Nanobody substitutions against a gamma-butyrobetaine hydroxylase-like domain

The target is a gamma-butyrobetaine hydroxylase-like N-terminal domain-containing protein.

Target sequence: MQTPTNINLNKVKTLLTITFDKIDYPLSAEYLRVYSPSAEVVGHGKGQEILQLNKKNVTILRIQPTGNYAVILFFSDNHDSGIYSWSHLHKLALNHDKLWHKYLQRLKDAGHTYPQL

Starting nanobody, numbered sequentially along the chain: QVQLQESGGGLVQAGGSLRLSCAASGSSLSKANVGWYRQAPGKQRELVAHSTRYGKTEYADSVKGRFTISRDNAKNTVYLQMNSLKPEDTAVYYCNALYYEDITTIKFYWGQGTQVTVSS

Co-folded model of the target and the binder:
Amino acid sequence: MQTPTNINLNKVKTLLTITFDKIDYPLSAEYLRVYSPSAEVVGHGKGQEILQLNKKNVTILRIQPTGNYAVILFFSDNHDSGIYSWSHLHKLALNHDKLWHKYLQRLKDAGHTYPQL
Amino acid sequence: QVQLQESGGGLVQAGGSLRLSCAASGSSLSKANVGWYRQAPGKQRELVAHSTRYGKTEYADSVKGRFTISRDNAKNTVYLQMNSLKPEDTAVYYCNALYYEDITTIKFYWGQGTQVTVSS
Repeated sequence: MQTPTNINLNKVKTLLTITFDKIDYPLSAEYLRVYSPSAEVVGHGKGQEILQLNKKNVTILRIQPTGNYAVILFFSDNHDSGIYSWSHLHKLALNHDKLWHKYLQRLKDAGHTYPQL
Repeated sequence: QVQLQESGGGLVQAGGSLRLSCAASGSSLSKANVGWYRQAPGKQRELVAHSTRYGKTEYADSVKGRFTISRDNAKNTVYLQMNSLKPEDTAVYYCNALYYEDITTIKFYWGQGTQVTVSS
């Protein structure tokens, strides 16, 4: 299990930077919100993922460790049911570009347009 | 700067006991969530036991009833008492401390590890 050495939320609470192996991975609040591990997002089985809409302006109000293995992120849209393990965060950090583009494609396939500029 | 140093590892026969210590400098462990992790050769590091700064403890299923995490605030030290040891407990054991004093930042510190070898 890869574990971080630092987690930092920027002042405006839009960006969570997590450090693995001395490498900083900036993860937006929106990215973390749309890939929350909660059942509300991932569903109850493979292929049951629920597309998250209208999360562009979501911020992270605070971060709270759970024991020594995970964090809960408290989002401005009142979502707080996701427990982000270190392995989940590491996966999100390493696969950011792939997962972000996958999310954008899911929006397009569902008839939504992600704002440009 | 927080530093963690494990001690108490070694060779022990199956069924025996061992007590690991993790001494901290640079900050009080009373402010931290602490944990013991282990890594066997060729395996991923796994969480074995943890203690929140408020005193709640949890254990991996494989060690429940055999291992106990505890703290000594006067010595700024956390312990792992390991009883009824099995060969599958053989690993390098790491101490970890996680500090969070505000709602925006978490800092992590790791010890360098201590070897535990359980012979049959």

All structures and effects on binding here are computed, not measured, and reflect how a structure prediction model judges the interface.

Round 1. The nanobody receives two substitutions, asparagine 33 to aspartate in CDR1 and leucine 98 to tyrosine in CDR3. Asn33 hydrogen-bonds to the target's Gly67 and Asn68, while Leu98 rests against its Pro65 and Trp86. Predicted affinity is much lower, and the starting sequence remains the working design. The model cannot place the nanobody reliably, so there are no new contacts to interpret.

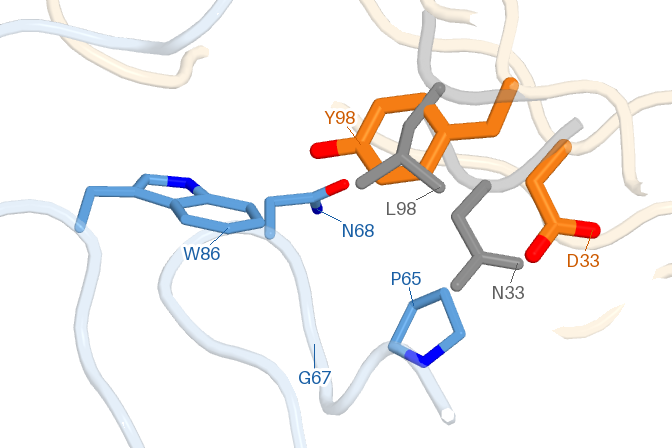
Leucine 98 to tyrosine and asparagine 33 to aspartate, with old side chains gray, new ones orange, and target Pro65, Gly67, Asn68 and Trp86 blue. Only one of the repeated predictions is pictured each time, with dashes for its possible hydrogen bonds; the description keeps to bonds found in a majority of the models.

Round 2. Tyrosine 100 to glutamine replaces a CDR3 ring that lies on the target's Pro65. The modelled interface improves, and Gln100 enters the working design. Glutamine still touches Pro65 and adds a hydrogen bond to the backbone of target Ile63. Its flexible arm and amide tip probably suit a spot where a nonpolar surface adjoins an available backbone group.

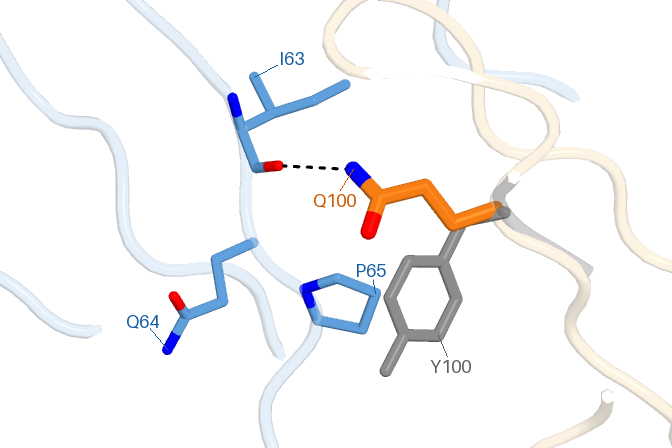
Tyrosine 100 to glutamine, beside target Ile63, Gln64 and Pro65.

Round 3. Isoleucine 106 to tyrosine comes with phenylalanine 108 to leucine, both in CDR3. Ile106 contacts target Ile7, Ile63 and Pro65, and Phe108 covers Pro4 through Ile7 as well as Trp86. The modelled interface deteriorates sharply, so neither is kept. Tyr106 hydrogen-bonds to the target's Ile63 backbone, but neither new side chain packs against Ile7, and some framework contacts are lost. Tyrosine may be too bulky here, though the paired change leaves that unsettled.

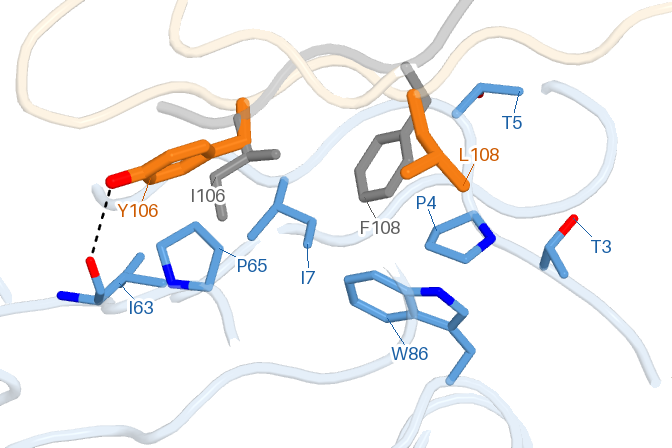
Phenylalanine 108 to leucine and isoleucine 106 to tyrosine, with target residues including Ile7, Ile63, Pro65 and Trp86.

Round 4. Leucine 98 to arginine, on its own, alters the side chain that meets the target's Pro65 and Trp86. Predicted affinity is far lower, and leucine stays. No dependable binding pose emerges. A long, charged side chain is presumably hard to accommodate against those nonpolar rings.

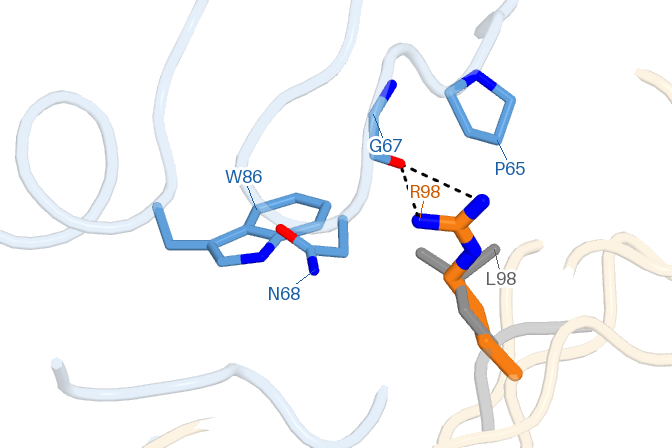
Leucine 98 to arginine, near target Pro65, Gly67, Asn68 and Trp86.

Round 5. This round combines glutamine 100 to leucine with phenylalanine 108 to arginine. Gln100 bonds to the target's Ile63 backbone, and Phe108 spans Pro4 through Ile7 and Trp86. The pair is dropped, as predicted affinity is much lower. Leu100 touches Ile63 and Pro65 but cannot hydrogen-bond through its side chain. Arg108 bonds to target Pro4 and Asn68, yet puts a charge beside Trp86. Either change could be costly.

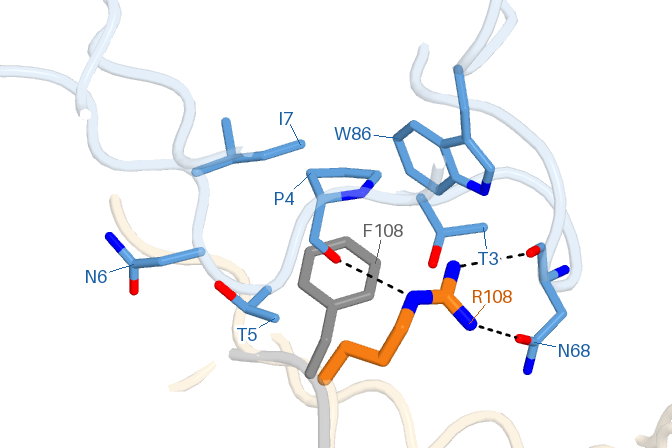
Phenylalanine 108 to arginine, among target Thr3 through Ile7, Asn68 and Trp86.

Round 6. Asparagine 33 to arginine and leucine 98 to glutamate affect the contacts with target Gly67 and Asn68, and with Pro65 and Trp86, respectively. The modelled interface deteriorates severely, and the working design stands. The nanobody again has no trustworthy placement. Charge at 98 is a plausible cause, given round 4, although Arg33 may contribute.

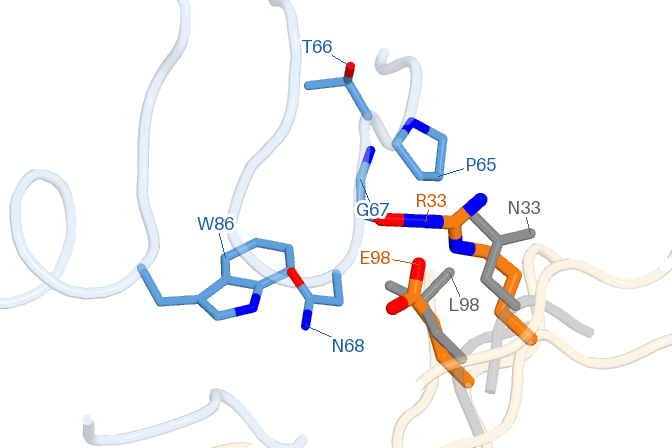
Asparagine 33 to arginine and leucine 98 to glutamate, near target Pro65 through Asn68 and Trp86.

Round 7. Next come isoleucine 106 to valine and phenylalanine 108 to isoleucine. Both old residues touch target Ile7, with Ile106 also reaching Ile63 and Pro65, and Phe108 reaching Pro4, Thr5, Asn6 and Trp86. Predicted affinity is higher, and both are carried forward. Val106 retains only its backbone bond to Ile7. Ile108 keeps its backbone bond to Thr5 and packs against Pro4, Thr5 and Trp86, while the nanobody's Trp110 gains a hydrogen bond to Pro4. Beta-branched residues favor extended chains, so together these smaller ones may help CDR3 lie along the target's strand.

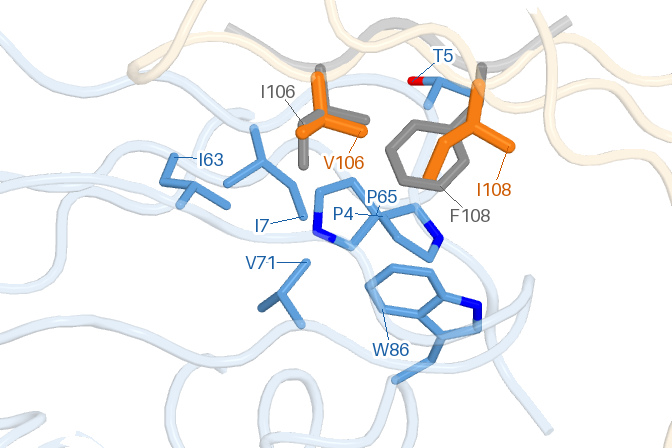
Phenylalanine 108 to isoleucine and isoleucine 106 to valine, with target residues including Pro4, Thr5, Ile7 and Trp86.

Round 8. Isoleucine 103 to leucine accompanies isoleucine 108 to valine. In CDR3, Ile103 leans on target Arg62 and pairs with the Ile63 backbone, while Ile108 touches Pro4, Thr5 and Trp86. The modelled interface deteriorates, and both isoleucines remain. Leu103 makes the same contacts as before, but Val108 no longer reaches Pro4 or Trp86. That lost packing may matter, though it is not tested separately.

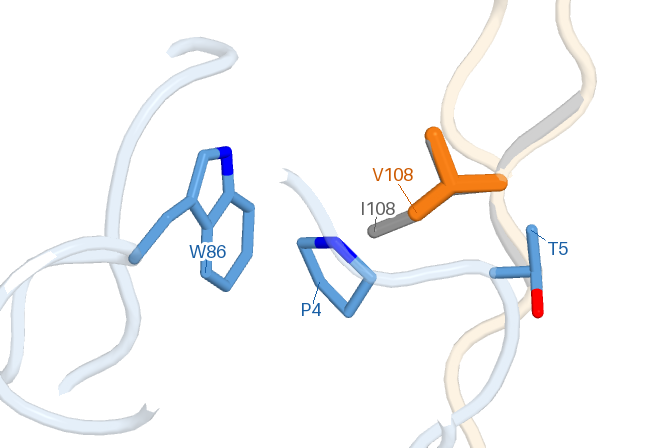
Isoleucine 108 to valine, beside target Pro4, Thr5 and Trp86.

Round 9. The substitutions are valine 34 to serine and isoleucine 108 to glycine. Val34, in CDR1, only grazes target Asn68, whereas Ile108 sits against Pro4, Thr5 and Trp86. Predicted affinity is lower, so neither is adopted. Ser34 remains peripheral, Gly108 keeps just the backbone bond to Thr5, and the nanobody's Trp110 loses its bond to Pro4. Emptying position 108 could be responsible, as could an effect of serine on the nanobody's own fold.

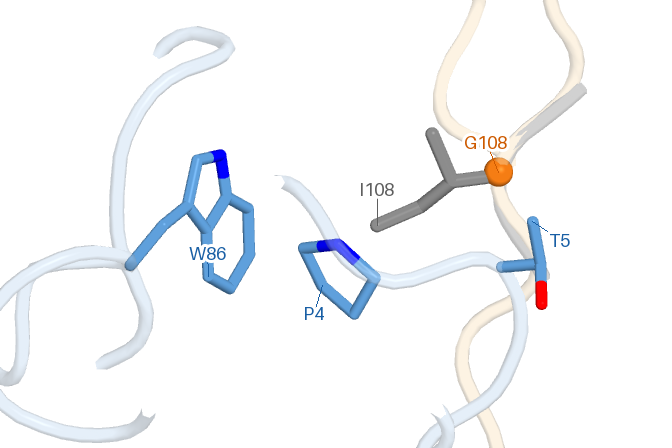
Isoleucine 108 to glycine, beside target Pro4, Thr5 and Trp86.

Round 10. Isoleucine 108 to glycine is now paired with valine 106 to isoleucine. Val106 bonds to the target's Ile7 backbone, and Ile108 contacts Pro4, Thr5 and Trp86. Predicted affinity is essentially unchanged, and the working design stays as it is. Ile106 regains packing against Ile7, Ile63 and Pro65, perhaps offsetting what glycine gives up. A side chain at 108 thus appears dispensable in this setting.

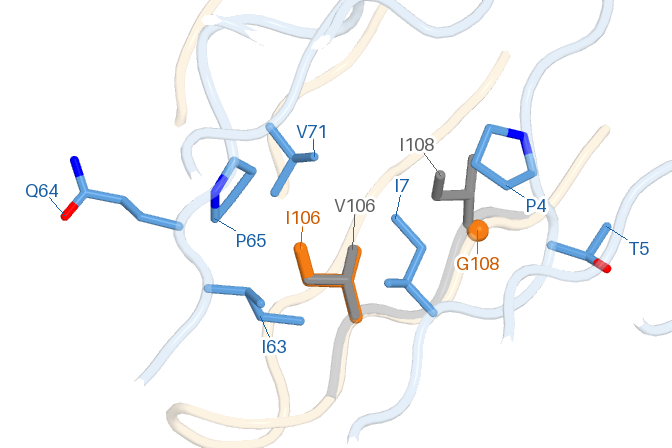
Valine 106 to isoleucine and isoleucine 108 to glycine, with target residues including Pro4, Thr5, Ile7, Ile63 and Pro65.

Round 11. Leucine 98 to threonine puts a shorter, polar residue where leucine meets target Pro65 and Trp86. The modelled interface deteriorates, and Leu98 is retained. Threonine still touches Pro65 and hydrogen-bonds to Asn68, but it misses Trp86, and the nanobody's Tyr37 loses a bond to Asn68. The new polar contact seems a poor exchange for leucine's nonpolar fit.

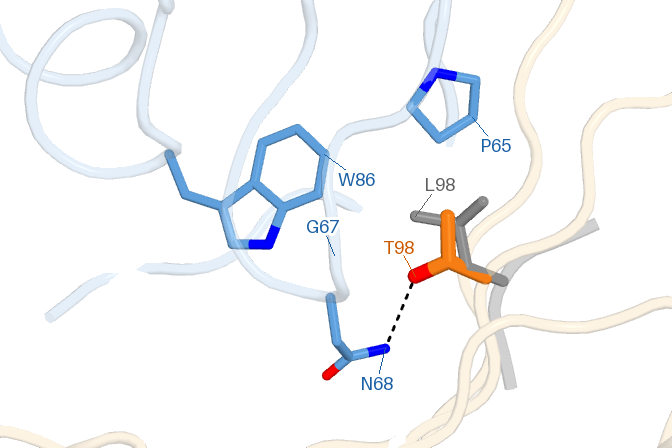
Leucine 98 to threonine, near target Pro65, Gly67, Asn68 and Trp86.

Round 12. Asparagine 96 to aspartate and isoleucine 103 to valine both fall in CDR3. Asn96 hydrogen-bonds to target Asn68, and Ile103 contacts Arg62 and the Ile63 backbone. With predicted affinity higher, both join the working design. Asp96 keeps the hydrogen bond and also packs against Asn68, while Val103 preserves isoleucine's contacts. A carboxylate may accept a stronger bond from the target's amide, but the gain belongs to the pair.

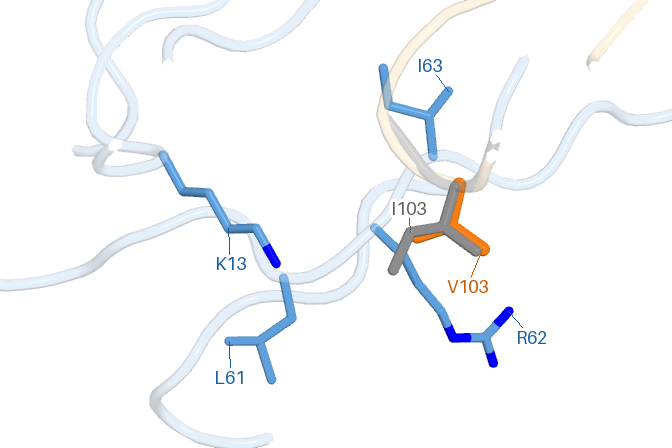
Isoleucine 103 to valine, near target Lys13, Leu61, Arg62 and Ile63.

Round 13. Glycine 35 to aspartate, in CDR1, is tried with valine 103 to phenylalanine. Gly35 scarcely meets target Asn68, and Val103 lies against Arg62 while bonding to Ile63. The modelled interface deteriorates greatly, and both are discarded. Phe103 keeps valine's contacts, but Asp35 now presses on Asn68. The nanobody's Asn33 loses its hydrogen bond to Gly67, and its Tyr37 loses those to Asn68 and Trp86, which suggests crowding at this target loop.

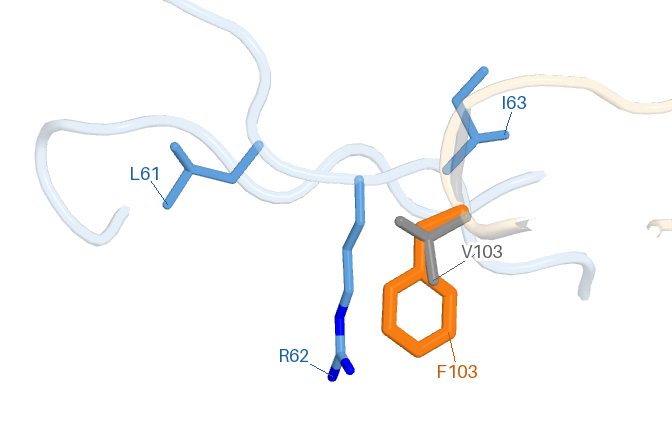
Valine 103 to phenylalanine, beside target Leu61, Arg62 and Ile63.

Round 14. Leucine 98 to isoleucine goes with isoleucine 108 to tyrosine. Leu98 now touches target Pro65, Asn68 and Trp86, and Ile108 touches Pro4, Thr5 and Trp86. Much lower predicted affinity leaves the working design unchanged. Ile98 keeps the same partners, and Tyr108 extends to Thr3 and the Asn68 backbone. However, the nanobody's Tyr37 and Trp110 lose hydrogen bonds to Trp86 and Pro4, respectively, so the tyrosine may be displacing its neighbors.

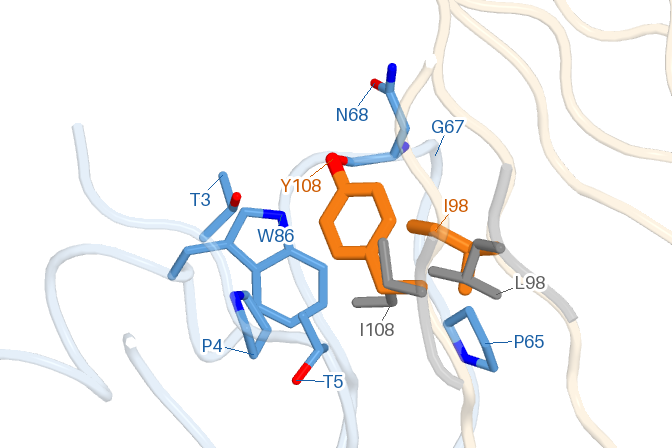
Isoleucine 108 to tyrosine and leucine 98 to isoleucine, with target residues including Pro4, Pro65, Asn68 and Trp86.

Round 15. Valine 103 to glycine and threonine 105 to serine trim CDR3 side chains that rest on target Arg62 and Asn8, respectively. The modelled interface holds about level, and the substitutions are not taken up. Gly103 maintains the backbone bond to Ile63, while Ser105 only brushes the target. This stretch probably depends more on its backbone than on these side chains.

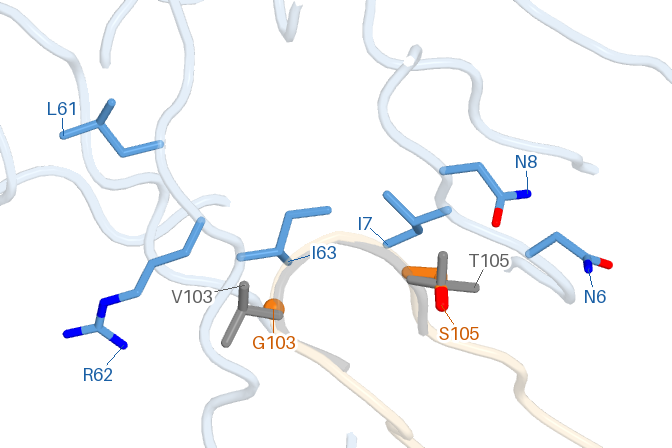
Valine 103 to glycine and threonine 105 to serine, near target Asn6 through Asn8 and Leu61 through Ile63.

Round 16. Glutamine 100 to valine replaces the residue that touches target Pro65 and bonds to the Ile63 backbone. Predicted affinity is lower, so glutamine stays. Valine keeps the Pro65 contact but not the hydrogen bond. Tyrosine and leucine also lacked that bond, making it a likely source of glutamine's advantage.

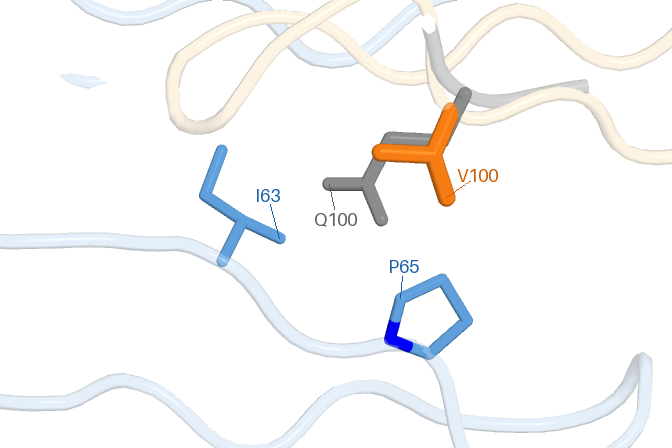
Glutamine 100 to valine, beside target Ile63 and Pro65.

Round 17. Glycine 35 to alanine is combined with leucine 98 to phenylalanine. Gly35 lies just within reach of target Asn68, and Leu98 contacts Pro65, Asn68 and Trp86. The modelled interface deteriorates markedly, and neither is kept. Ala35 packs against Asn68, and Phe98 has leucine's partners. As in round 13, the nanobody loses the bonds from Asn33 to Gly67 and from Tyr37 to Trp86. Added bulk at either position may push the target loop away.

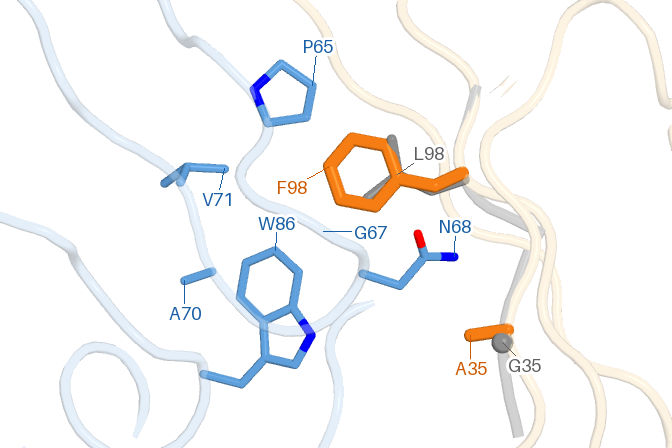
Leucine 98 to phenylalanine and glycine 35 to alanine, with target residues including Pro65, Gly67, Asn68 and Trp86.

Round 18. Threonine 104 to proline changes a CDR3 residue that packs against target Leu9 and pairs with its backbone. Predicted affinity comes out lower, and Thr104 remains. Proline preserves both contacts, but neighboring Val103 loses its backbone bond to target Ile63. The rigid ring probably distorts the loop, and its nitrogen cannot donate a hydrogen bond.

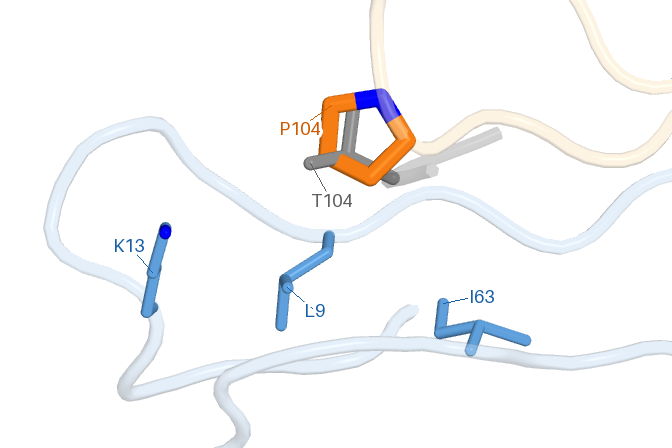
Threonine 104 to proline, near target Leu9, Lys13 and Ile63.

Round 19. Valine 106 to leucine is paired with isoleucine 108 to tyrosine. Val106 bonds to the target's Ile7 backbone, while Ile108 meets Pro4, Thr5 and Trp86. Predicted affinity is far lower, and the pair is set aside. Leu106 packs against Ile7, Ile63 and Pro65, and Tyr108 bonds to the Asn68 backbone, but the nanobody's Leu98 loses contact with Trp86. Tyr108 also featured in round 14, which makes it a suspect without isolating it.

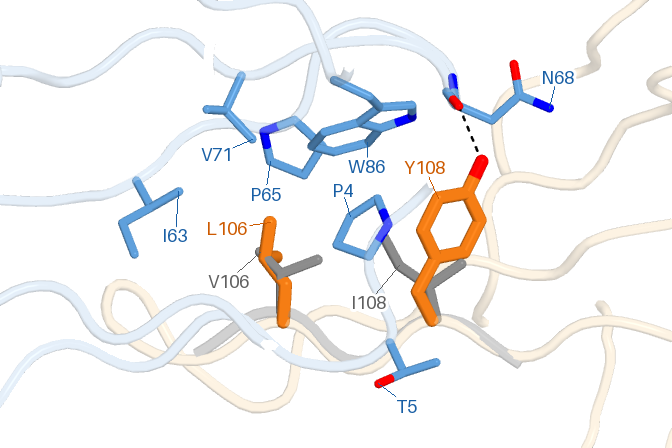
Isoleucine 108 to tyrosine and valine 106 to leucine, with target residues including Pro4, Pro65, Asn68 and Trp86.

The best design overall is the one from round 12, carrying Asp96, Gln100, Val103, Val106 and Ile108. Its interface is confidently modelled, and its predicted affinity is much higher than that of the starting nanobody.

Final sequence: QVQLQESGGGLVQAGGSLRLSCAASGSSLSKANVGWYRQAPGKQRELVAHSTRYGKTEYADSVKGRFTISRDNAKNTVYLQMNSLKPEDTAVYYCDALYQEDVTTVKIYWGQGTQVTVSS

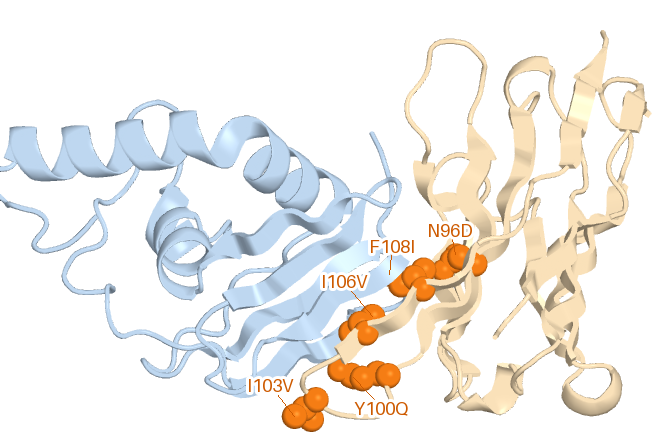
The final complex, with the target pale blue, the nanobody pale orange, and side chains that differ from the start as orange spheres.

Against this target, the predictions favor an extended CDR3 in which positions 103, 104, 106 and 108 form backbone hydrogen bonds with the target's Ile63, Leu9, Ile7 and Thr5, respectively. Compact, beta-branched side chains suit this stretch, particularly valine at 106 with isoleucine at 108. Positions 103 and 105 tolerate trimming. Leucine is preferred at 98, against target Pro65 and Trp86, and glutamine at 100, where it can bond to the Ile63 backbone.

Around the target's Gly67 and Asn68, the favored arrangement has Asn33 and Asp96 as polar partners and glycine leaving room at 35. The nanobody's Tyr37, Leu47, His50 and Trp110 also support the modelled interface, though none was varied.

The predictions argue against charged or short polar residues at 98 and against proline at 104. With less certainty, because they came in pairs, they also discourage rings at 98, any side chain at 35, tyrosine at 106, and tyrosine or arginine at 108. Extra contacts from a larger residue repeatedly come with lower predicted affinity when its neighbors lose theirs.